# Shaping a nanobody interface for an Fe2OG dioxygenase domain

The target is an Fe2OG dioxygenase domain-containing protein from bdelloid rotifers, and its sequence here may cover only one domain.

Target sequence: MEELNFEHTAITMYGKPVSLPRLQSWFAEEGLVVKELFQKQKQHVWTAPMLKLKAQLENQLDVKFDYCLVNLYRDGNDHINFHADNEAKDIIASMTLGATRRFVIRHLSCFGKVLTRKRKPLTTPDKKEYEFSLTNGSLIVMLGDMQQYWKHSVPKEKMVKDPRINLTFRTMQDK

The binder is a nanobody (VHH), numbered sequentially along its chain rather than by an antibody scheme.

Starting sequence: DVQLQASGGGSVQAGGSLRLSCVASQNIEDLIAIGWYRQVPGSQRERVALINEISTNLAGSVEGRFTISRDNAKNSIYLQMNNLKPEDSAVYYCRALDFKIYWGQGTQVTVSS

A model of the two together, with the target as the first chain:
């Protein structure tokens, strides 16, 4: 990726700004408003390589992606804690470039939850955790109901010295 | 190449149920996704359901009525179709995604009013 224009995103915790432990950029059609993204970040227009990848994924998954959120993990100290992409309703395609990083998926019951995000009774599966080693060029697809039952994370990995870029293609829920 | 064998289509009155099955020639946990598409003559095919190891996707028009499931030991997926409506009448195709798209032969579902 030649030019991704990463920015350091900050949030507020207990009245103090806290920088997120990764860098972000996002790409979309000019003029698209995406309410679930950070409103203060500059939107970037699709690059030619991104459009080619986007089109290939759309054909393979029979979906129309609206934007791509790009995360740069500069080394193994950059990470993302367990979360769900609550803004996503349809298929998410996530491609990894660069260093291999662990990707951990845990069922909501691992966090003491007894209801789904839609407040329905939570059924606990036999297997409550999955872990993947996401290597360069790997693709993982998160289908829409994953965010309802599971959280995912990219943990810290002190021994990883090289950067990883994650390209996450998403659809807007309410266009 | 992935070979897909679909079965379970048929005719049913509105409100009825059918269960579609698809058997894959390789381990389904190795696929990026596998699922069901349907096509009414003269229309584009549409996604009905997808499944992988940790997640599912259902089209909004079938949510609450259809359930997709998998059996890794049998390399099979299933589409349980309940409360069928005439607009569900279509040819249903099993589809797998690895590095390429693979299609099974269609199975006809016909729902009479």
């Amino acid at each position: 990726m030649e030019e991704l224009n990463f920015e350091h995103t900050a949030i507020t915790m207990y009245g103090k700004p806290v920088s997120l432990p990764r860098l972000q950029s996002w790409f979309a059609e000019e003029g698209l408003v995406v309410k679930e993204l950070f409103q203060k970040q500059k939107q970037h227009v699709w690059t030619a390589p991104m459009l080619k990848l986007k089109a290939q994924l759309e054909n393979q998954l029979d979906v129309k992606f609206d934007y791509c959120l790009v995360n740069l993990y500069r080394d193994g100290n950059d990470h993302i804690n367990f979360h769900a992409d609550n803004e996503a309703k349809d298929i998410i395609a996530s491609m990894t470039l660069g260093a291999t990083r662990r990707f951990v998926i845990r069922h909501l019951s691992c966090f003491g939850k007894v209801l789904t995000r839609k407040r329905k009774p939570l059924t606990t599966p036999d297997k409550k955790e999955y872990e993947f080693s996401l290597t360069n060029g790997s693709l993982i697809v998160m289908l829409g109901d994953m965010q309802q039952y599971w959280k995912h994370s990219v943990p810290k990995e002190k021994m990883v010295k090289d950067p990883r870029i994650n390209l996450t293609f998403r659809t807007m829920q309410d266009k | 190449d992935v070979q897909l064998q679909a079965s379970g289509g048929g005719s049913v009155q509105a409100g009825g149920s059918l269960r579609l099955s698809c058997v894959a020639s390789q381990n389904i946990e190795d696929l990026i996704a596998i699922g069901w598409y349907r096509q009414v003559p003269g229309s584009q095919r549409e996604r009905v359901a997808l499944i992988n190891e940790i997640s599912t996707n259902l089209a909004g028009s079938v949510e609450g009525r259809f359930t997709i499931s998998r059996d890794n030991a049998k390399n099979s997926i299933y589409l349980q179709m309940n409360n069928l409506k005439p607009e569900d009448s279509a040819v249903y195709y099993c589809r797998a995604l690895d590095f390429k798209i693979y299609w099974g032969q269609g199975t006809q579902v016909t729902v009479s009013s």

The target site includes a helical stretch at Asn59–Leu61, followed by Asp62, and a loop bearing Asp90 and Ile91. A strand carrying Leu139 and Val141 leads into the Leu143–Asp145 loop. Ile105, Tyr130, Phe132, Met146 and Trp150 form a largely hydrophobic patch.

All structures and binding changes here are computed from modelled interfaces, not measured. Each variant is built on and compared with the reference, the best design up to that point.

## 1. F99Y

Following F99Y in CDR3, predicted binding is enhanced. Phe99 hydrogen-bonds through its backbone to the target's Gln60. Tyr99 keeps that bond, rests against Leu139 and hydrogen-bonds to its backbone, so the added hydroxyl probably anchors the ring to the strand. The binder's Ile32 also reaches Leu139, and its Tyr37 bonds to Asp62. This variant becomes the reference.

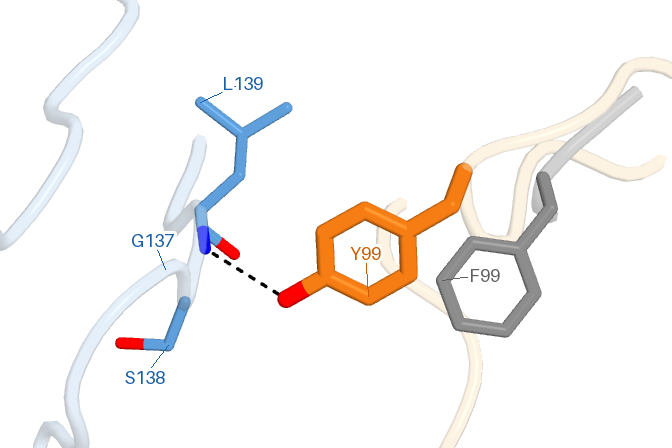
F99Y near target Gly137, Ser138 and Leu139, with the old side chain gray, the new one orange and target residues blue. Only one of the repeated predictions is pictured each time, with dashes for its possible hydrogen bonds; some don't hold up in repeat predictions, and the text doesn't count them.

## 2. N57T

The predicted outcome of N57T in CDR2 is improved engagement. Asn57 hydrogen-bonds to the target's Asp90 and touches Leu143. Thr57 bonds instead to the backbone of Gly144, and the binder's Thr56 adds a main-chain bond to that glycine. The compact side chain may seat CDR2 closer to this target loop. N57T is carried forward.

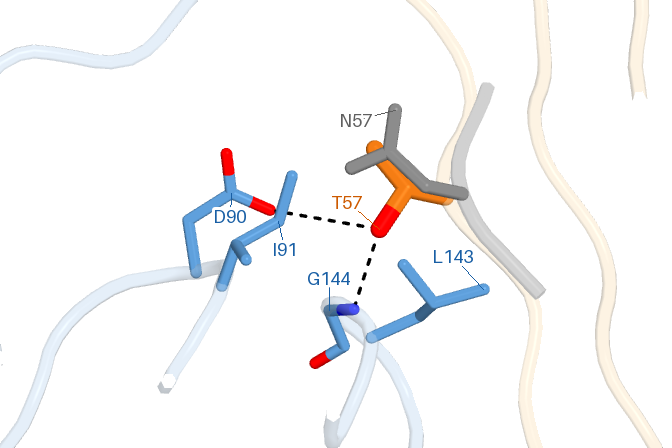
N57T beside target Asp90, Ile91, Leu143 and Gly144.

## 3. N52T

The modelled interaction of the N52T variant, changed in CDR2, keeps about the strength of the reference. Thr52 touches the target's Leu143 as Asn52 does, but lacks its hydrogen bond to the Val141 backbone. The binder's Thr57 trades its Gly144 bond for contact with Leu143. Another small polar residue seems acceptable here, but Asn52 stays.

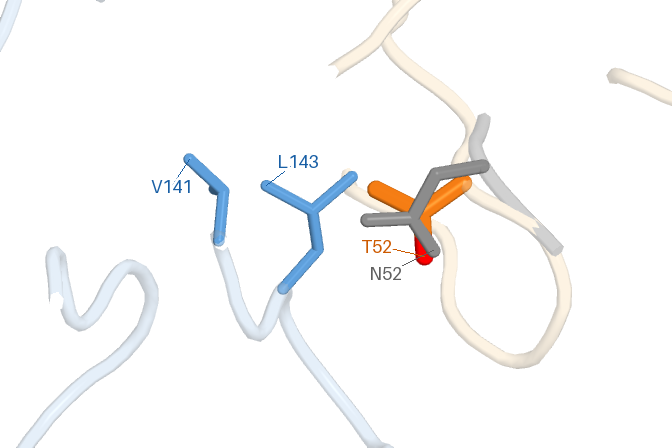
N52T beside target Val141 and Leu143.

## 4. L50P+E53P+I54L+T56V

L50P+E53P+I54L+T56V, all in CDR2, brings a large predicted loss of affinity. In the reference, these positions meet the target's Leu143, hydrophobic patch and Gly144–Asp145 segment. The variant cannot be placed reliably, so its contacts are unknown. The prolines could distort CDR2, but no single mutation can be blamed. The reference stands.

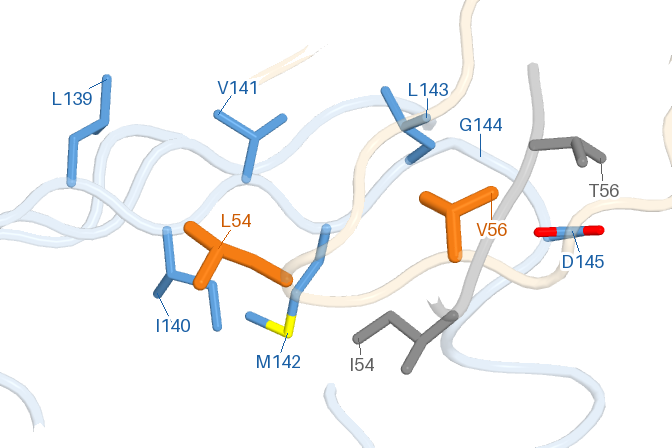
I54L and T56V laid onto the earlier design's pose, along target Leu139 to Asp145.

## 5. A33L+L50F+T56I+K100E

With A33L+L50F+T56I+K100E, spanning all three CDRs, the binder is predicted to rank above the reference. Leu50 touches only the target's Leu143, whereas Phe50 also reaches Leu61 and Ile91, plausibly filling the hydrophobic space between them. Ile56 lies against Asp145 and keeps its backbone bonds there, losing threonine's side-chain bond and the Gly144 link. Leu33 grazes the target, where Ala33 has no lasting contact, and position 100 stays free.

Elsewhere, the binder's Ile54 gains packing with Phe132 and Trp150, and Thr57 with Ile91, while framework Tyr37 and Arg47 lose hydrogen bonds around Leu61 and Asp62. The gain belongs to the combination, and all four mutations enter the reference.

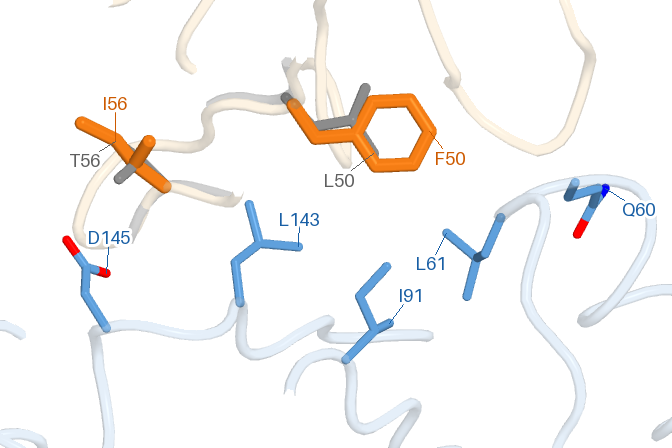
T56I and L50F with target Leu61, Ile91, Leu143 and Asp145.

## 6. S55P

Following S55P in CDR2, predicted binding is sharply reduced. Ser55 hydrogen-bonds to the target's Leu143 backbone and nestles against Leu143 and Met146. Pro55 touches Trp150 instead, and the binder's Ile56 loses its backbone bonds to Asp145. Proline lacks a hydroxyl and restricts the main chain, which probably pulls the two loops out of register. Ser55 stays.

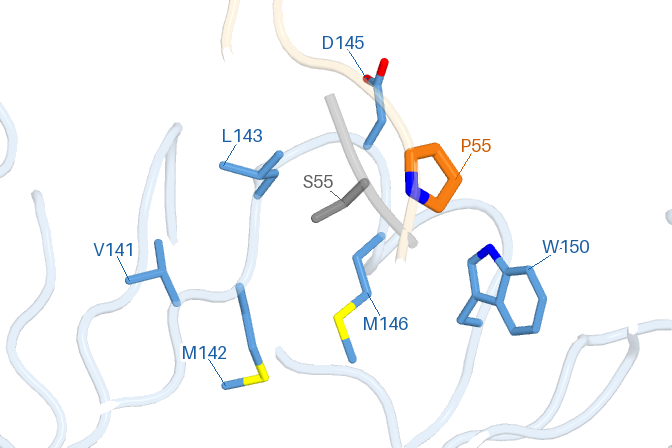
S55P among target Leu143, Asp145, Met146 and Trp150.

## 7. F50M

The computed outcome of F50M in CDR2 is a loss of engagement. Of the target's Leu61, Ile91 and Leu143, Met50 holds only the last, and the binder's Thr57 also leaves Ile91. Like the original leucine, methionine is hydrophobic but appears unable to span this space as a ring does. Phe50 is retained.

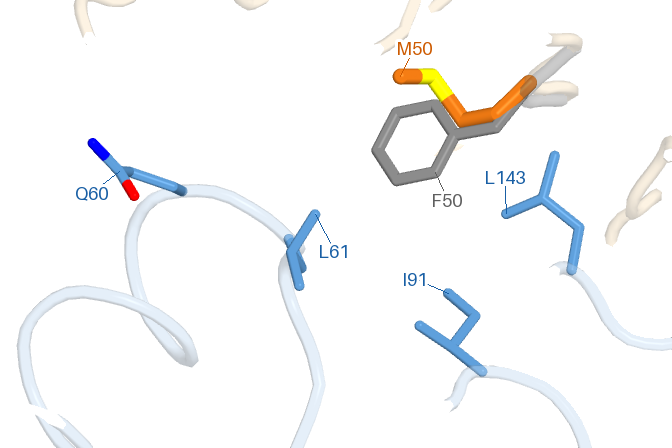
F50M with target Gln60, Leu61, Ile91 and Leu143.

## 8. I32F+I54V+I56M+R95K

The I32F+I54V+I56M+R95K variant, altered in every CDR, loses predicted strength against the reference. Phe32 keeps the target's Leu139 but drops Val141. The shorter Val54 gives up Ile105 and Phe132, though it gains Met146 and a backbone bond to Trp150. Met56 preserves the Asp145 bonds without the packing, and Lys95 bonds to the Gln60 backbone as arginine does. The binder's Tyr99 shifts from Leu139 to Gly137. Poorer hydrophobic coverage may be responsible, and none of these mutations is kept.

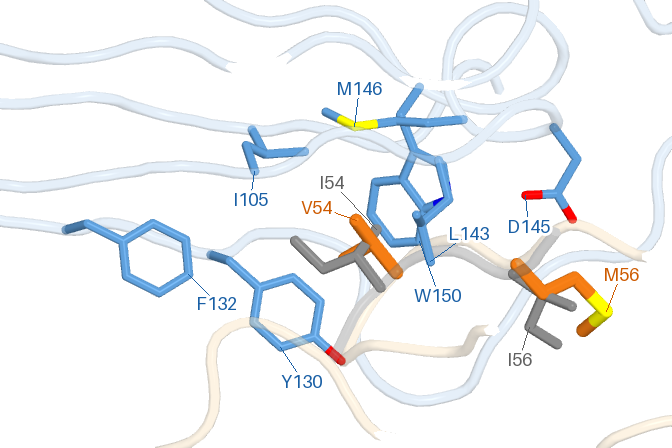
I54V and I56M with target Ile105, Tyr130, Phe132, Asp145, Met146 and Trp150.

## 9. L33I+E53I+I56F+T57N

L33I+E53I+I56F+T57N, in CDR1 and CDR2, is predicted to leave affinity about unchanged. Ile33 makes firmer contact with the target's Val141, and Ile53 adds Phe132 to its Tyr130 contact. Phe56, however, loses the Asp145 bonds and only skims the loop. Asn57 bonds to Asp90, as Thr57 does in the current reference, but leaves Ile91. Gains and losses may cancel, and the reference is unchanged.

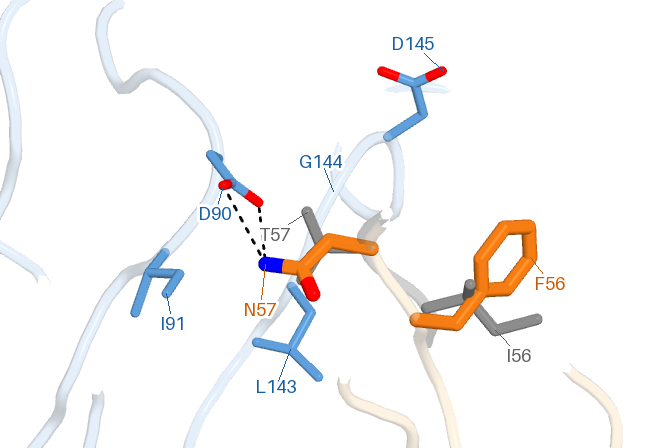
T57N and I56F with target Asp90, Ile91 and Leu143 to Asp145.

## 10. R95L

With R95L in CDR3, the binder is expected to rank far below the reference. Arg95 hydrogen-bonds to the target's Gln60 backbone, whereas Leu95 makes no lasting contact, and the binder's Leu97 also loses Gln60. Backbone carbonyls near the end of a helix suit a long, positively charged donor, which likely explains why leucine cannot substitute. Arg95 stays.

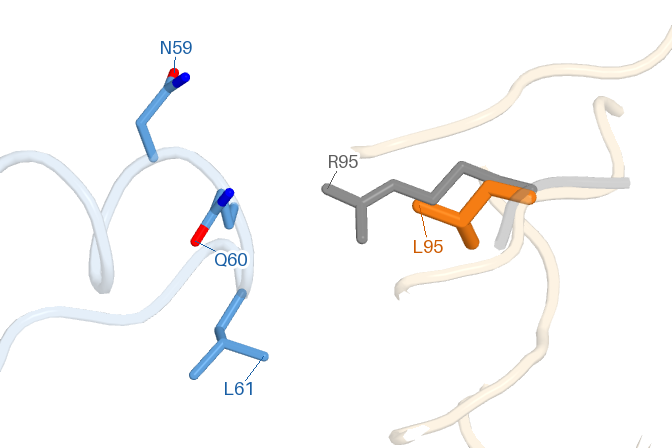
R95L facing target Asn59, Gln60 and Leu61.

## 11. I54M+S55G+I56V+R95S

Following I54M+S55G+I56V+R95S in CDR2 and CDR3, modelled binding is greatly reduced. Met54 exchanges the target's Tyr130 and Trp150 for Ile140 and Met146. Gly55 and Val56 lose the hydrogen bonds to Leu143 and Asp145. Ser95 no longer reaches Gln60, and the binder's Ile101 leaves it too. The loss fits the earlier results at positions 55 and 95, but cannot be divided among the mutations. The variant is set aside.

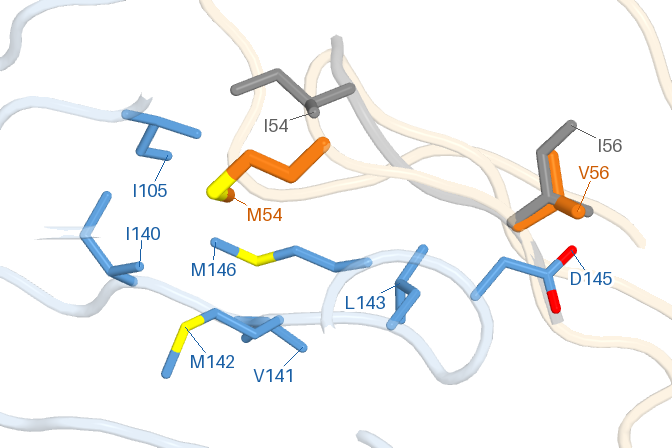
I54M and I56V with target Ile105, Ile140 to Leu143, Asp145 and Met146.

## 12. I56V

The predicted outcome of I56V in CDR2 is essentially no change in engagement. Val56 gives up isoleucine's packing and backbone bonds with the target's Asp145, forming a main-chain bond with Gly144 instead. This position seems to work mainly through its backbone, which suggests that valine alone does not account for the previous variant's loss. Ile56 remains.

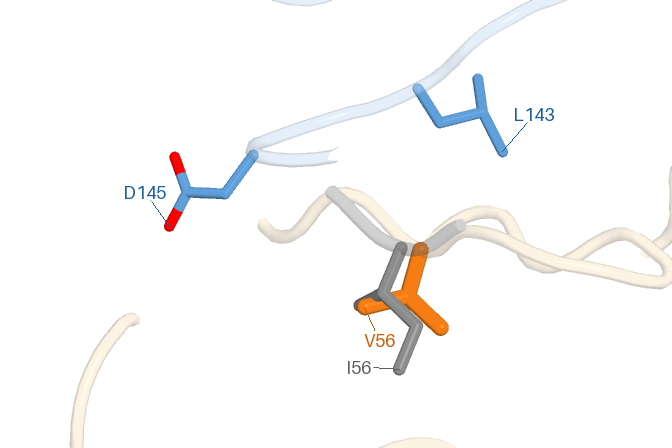
I56V beside target Leu143 and Asp145.

## 13. I51F

The I51F variant, changed in CDR2, loses computed strength against the reference. Both Ile51 and Phe51 merely brush the target's Leu143, so the effect looks indirect. The binder's Phe50 loses Ile91, Asn52 loses Leu143 and Tyr37 loses Asp62, although Ile54 gains Met146. The larger ring may displace its neighbours, and Ile51 is kept.

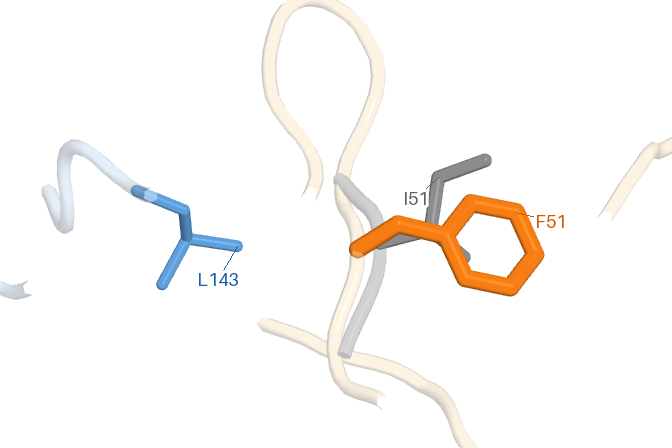
I51F near target Leu143.

## 14. I51L+I56T+L97M+Y99V

For I51L+I56T+L97M+Y99V, in CDR2 and CDR3, the prediction is a steep fall in affinity. Leu51 remains marginal, Thr56 makes main-chain bonds with the target's Gly144 and Asp145, and Met97 adds Leu61 to its Gln60 contact. Val99 loses tyrosine's hydrogen bonds and packing, and the binder's Ile32 also leaves Leu139. Y99V is the likeliest cause, though it is not tested alone. The reference holds.

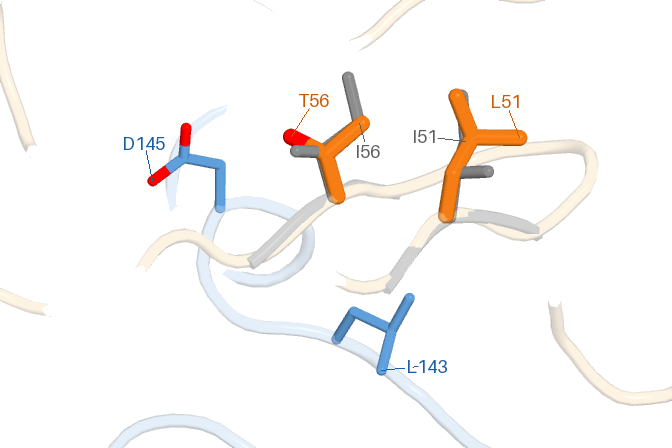
I56T and I51L near target Leu143 and Asp145.

## 15. N52V

With N52V in CDR2, the binder's predicted binding falls far below that of the reference. Asn52 bonds to the target's Val141 backbone and touches Leu143, while the valine variant yields no trustworthy placement. Similarly shaped threonine is tolerated in an earlier reference without that bond, so polarity may matter more than the bond itself, although the backgrounds differ. Asn52 stays.

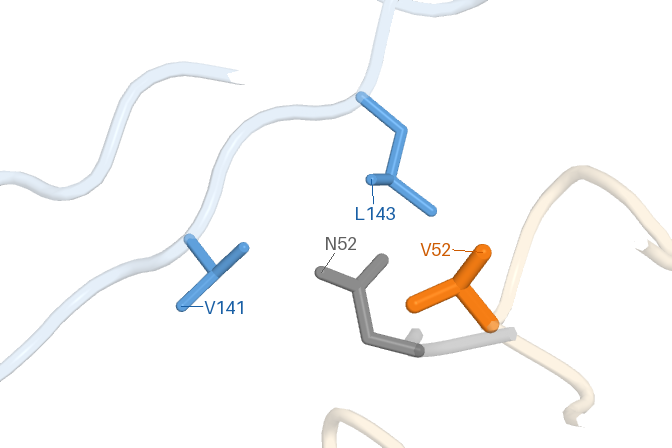
N52V beside target Val141 and Leu143.

## 16. T57H

Following T57H in CDR2, predicted binding is reduced. His57 keeps threonine's contacts with the target's Ile91 and Leu143 but loses the hydrogen bond to Asp90. New bonds from framework Tyr37 and Arg47 around Leu61 and Asp62 do not compensate. The imidazole may be too bulky to find a polar partner as threonine and asparagine do. Thr57 is retained.

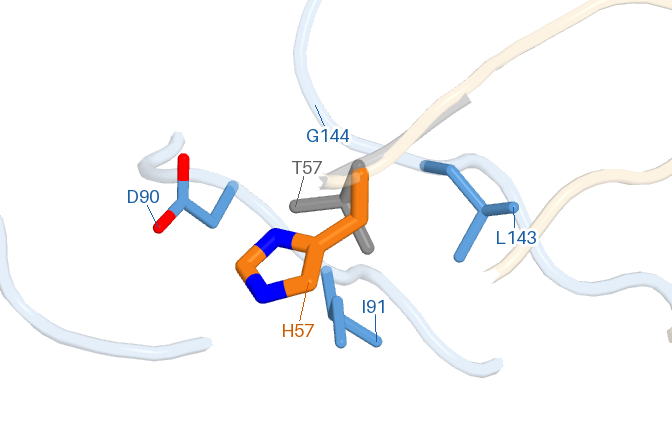
T57H with target Asp90, Ile91, Leu143 and Gly144.

## 17. F50Y

The modelled outcome of F50Y in CDR2 is no clear change in engagement. Tyr50 preserves the ring's contacts with the target's Leu61, Ile91 and Leu143 and adds a hydrogen bond to the Leu61 backbone. The binder's Tyr37 and Arg47 also bond to Asp62. These bonds may only repay the cost of removing water from polar groups. Phe50 remains.

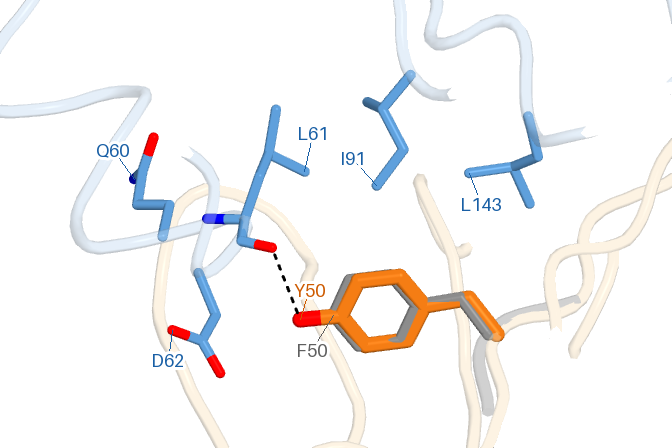
F50Y with target Leu61, Asp62, Ile91 and Leu143.

## 18. L33V

The L33V variant, changed in CDR1, roughly matches the predicted strength of the reference. Val33 sits against the target's Val141 and Leu143, which Leu33 only grazes, and framework Arg47 bonds to the Asp62 backbone. The added contacts bring no evident benefit, suggesting that either aliphatic side chain serves. Leu33 stays.

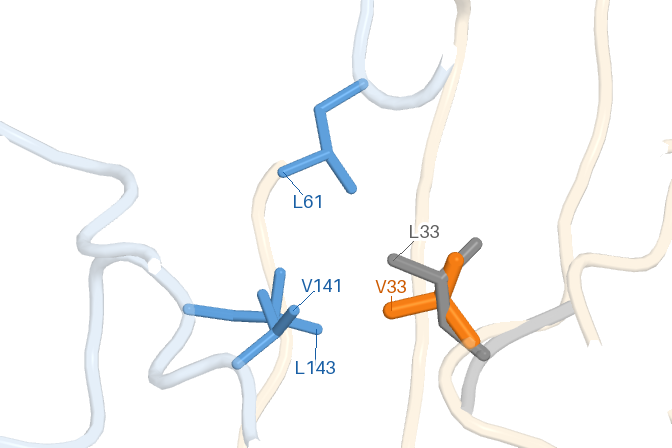
L33V with target Leu61, Val141 and Leu143.

## The resulting design

The best design is variant 5, carrying A33L+L50F+T56I+N57T+F99Y+K100E. It is predicted to bind far better than the starting nanobody, with a confidently modelled interface.

Final sequence: DVQLQASGGGSVQAGGSLRLSCVASQNIEDLILIGWYRQVPGSQRERVAFINEISITLAGSVEGRFTISRDNAKNSIYLQMNNLKPEDSAVYYCRALDYEIYWGQGTQVTVSS

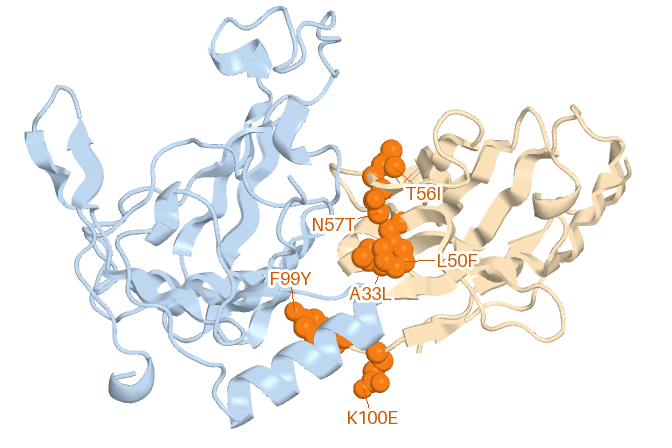
The whole final complex, with the target pale blue, the binder pale orange and side chains that differ from the start as orange spheres.

## What this target wants

In CDR2, the predictions favor an aromatic ring at position 50, phenylalanine or tyrosine, between the target's Leu61, Ile91 and Leu143. They favor small polar side chains along the target's Val141–Asp145 segment: asparagine or possibly threonine at 52, serine at 55 and threonine at 57, which can also reach Asp90. The binder's Ile54 covers the hydrophobic patch, though its replacements appear only in combinations.

In CDR3, the predictions favor Arg95 donating a hydrogen bond to the target's Gln60 backbone, and Tyr99 bridging Gln60 and Leu139. Binder positions 33 and 56 are more forgiving, each accepting valine.

They argue against proline at 55, nonpolar replacements at 52 and 95, methionine at 50, and bulky rings at 51 and 57. Extra framework hydrogen bonds around the target's Asp62 are no reliable sign of better predicted binding.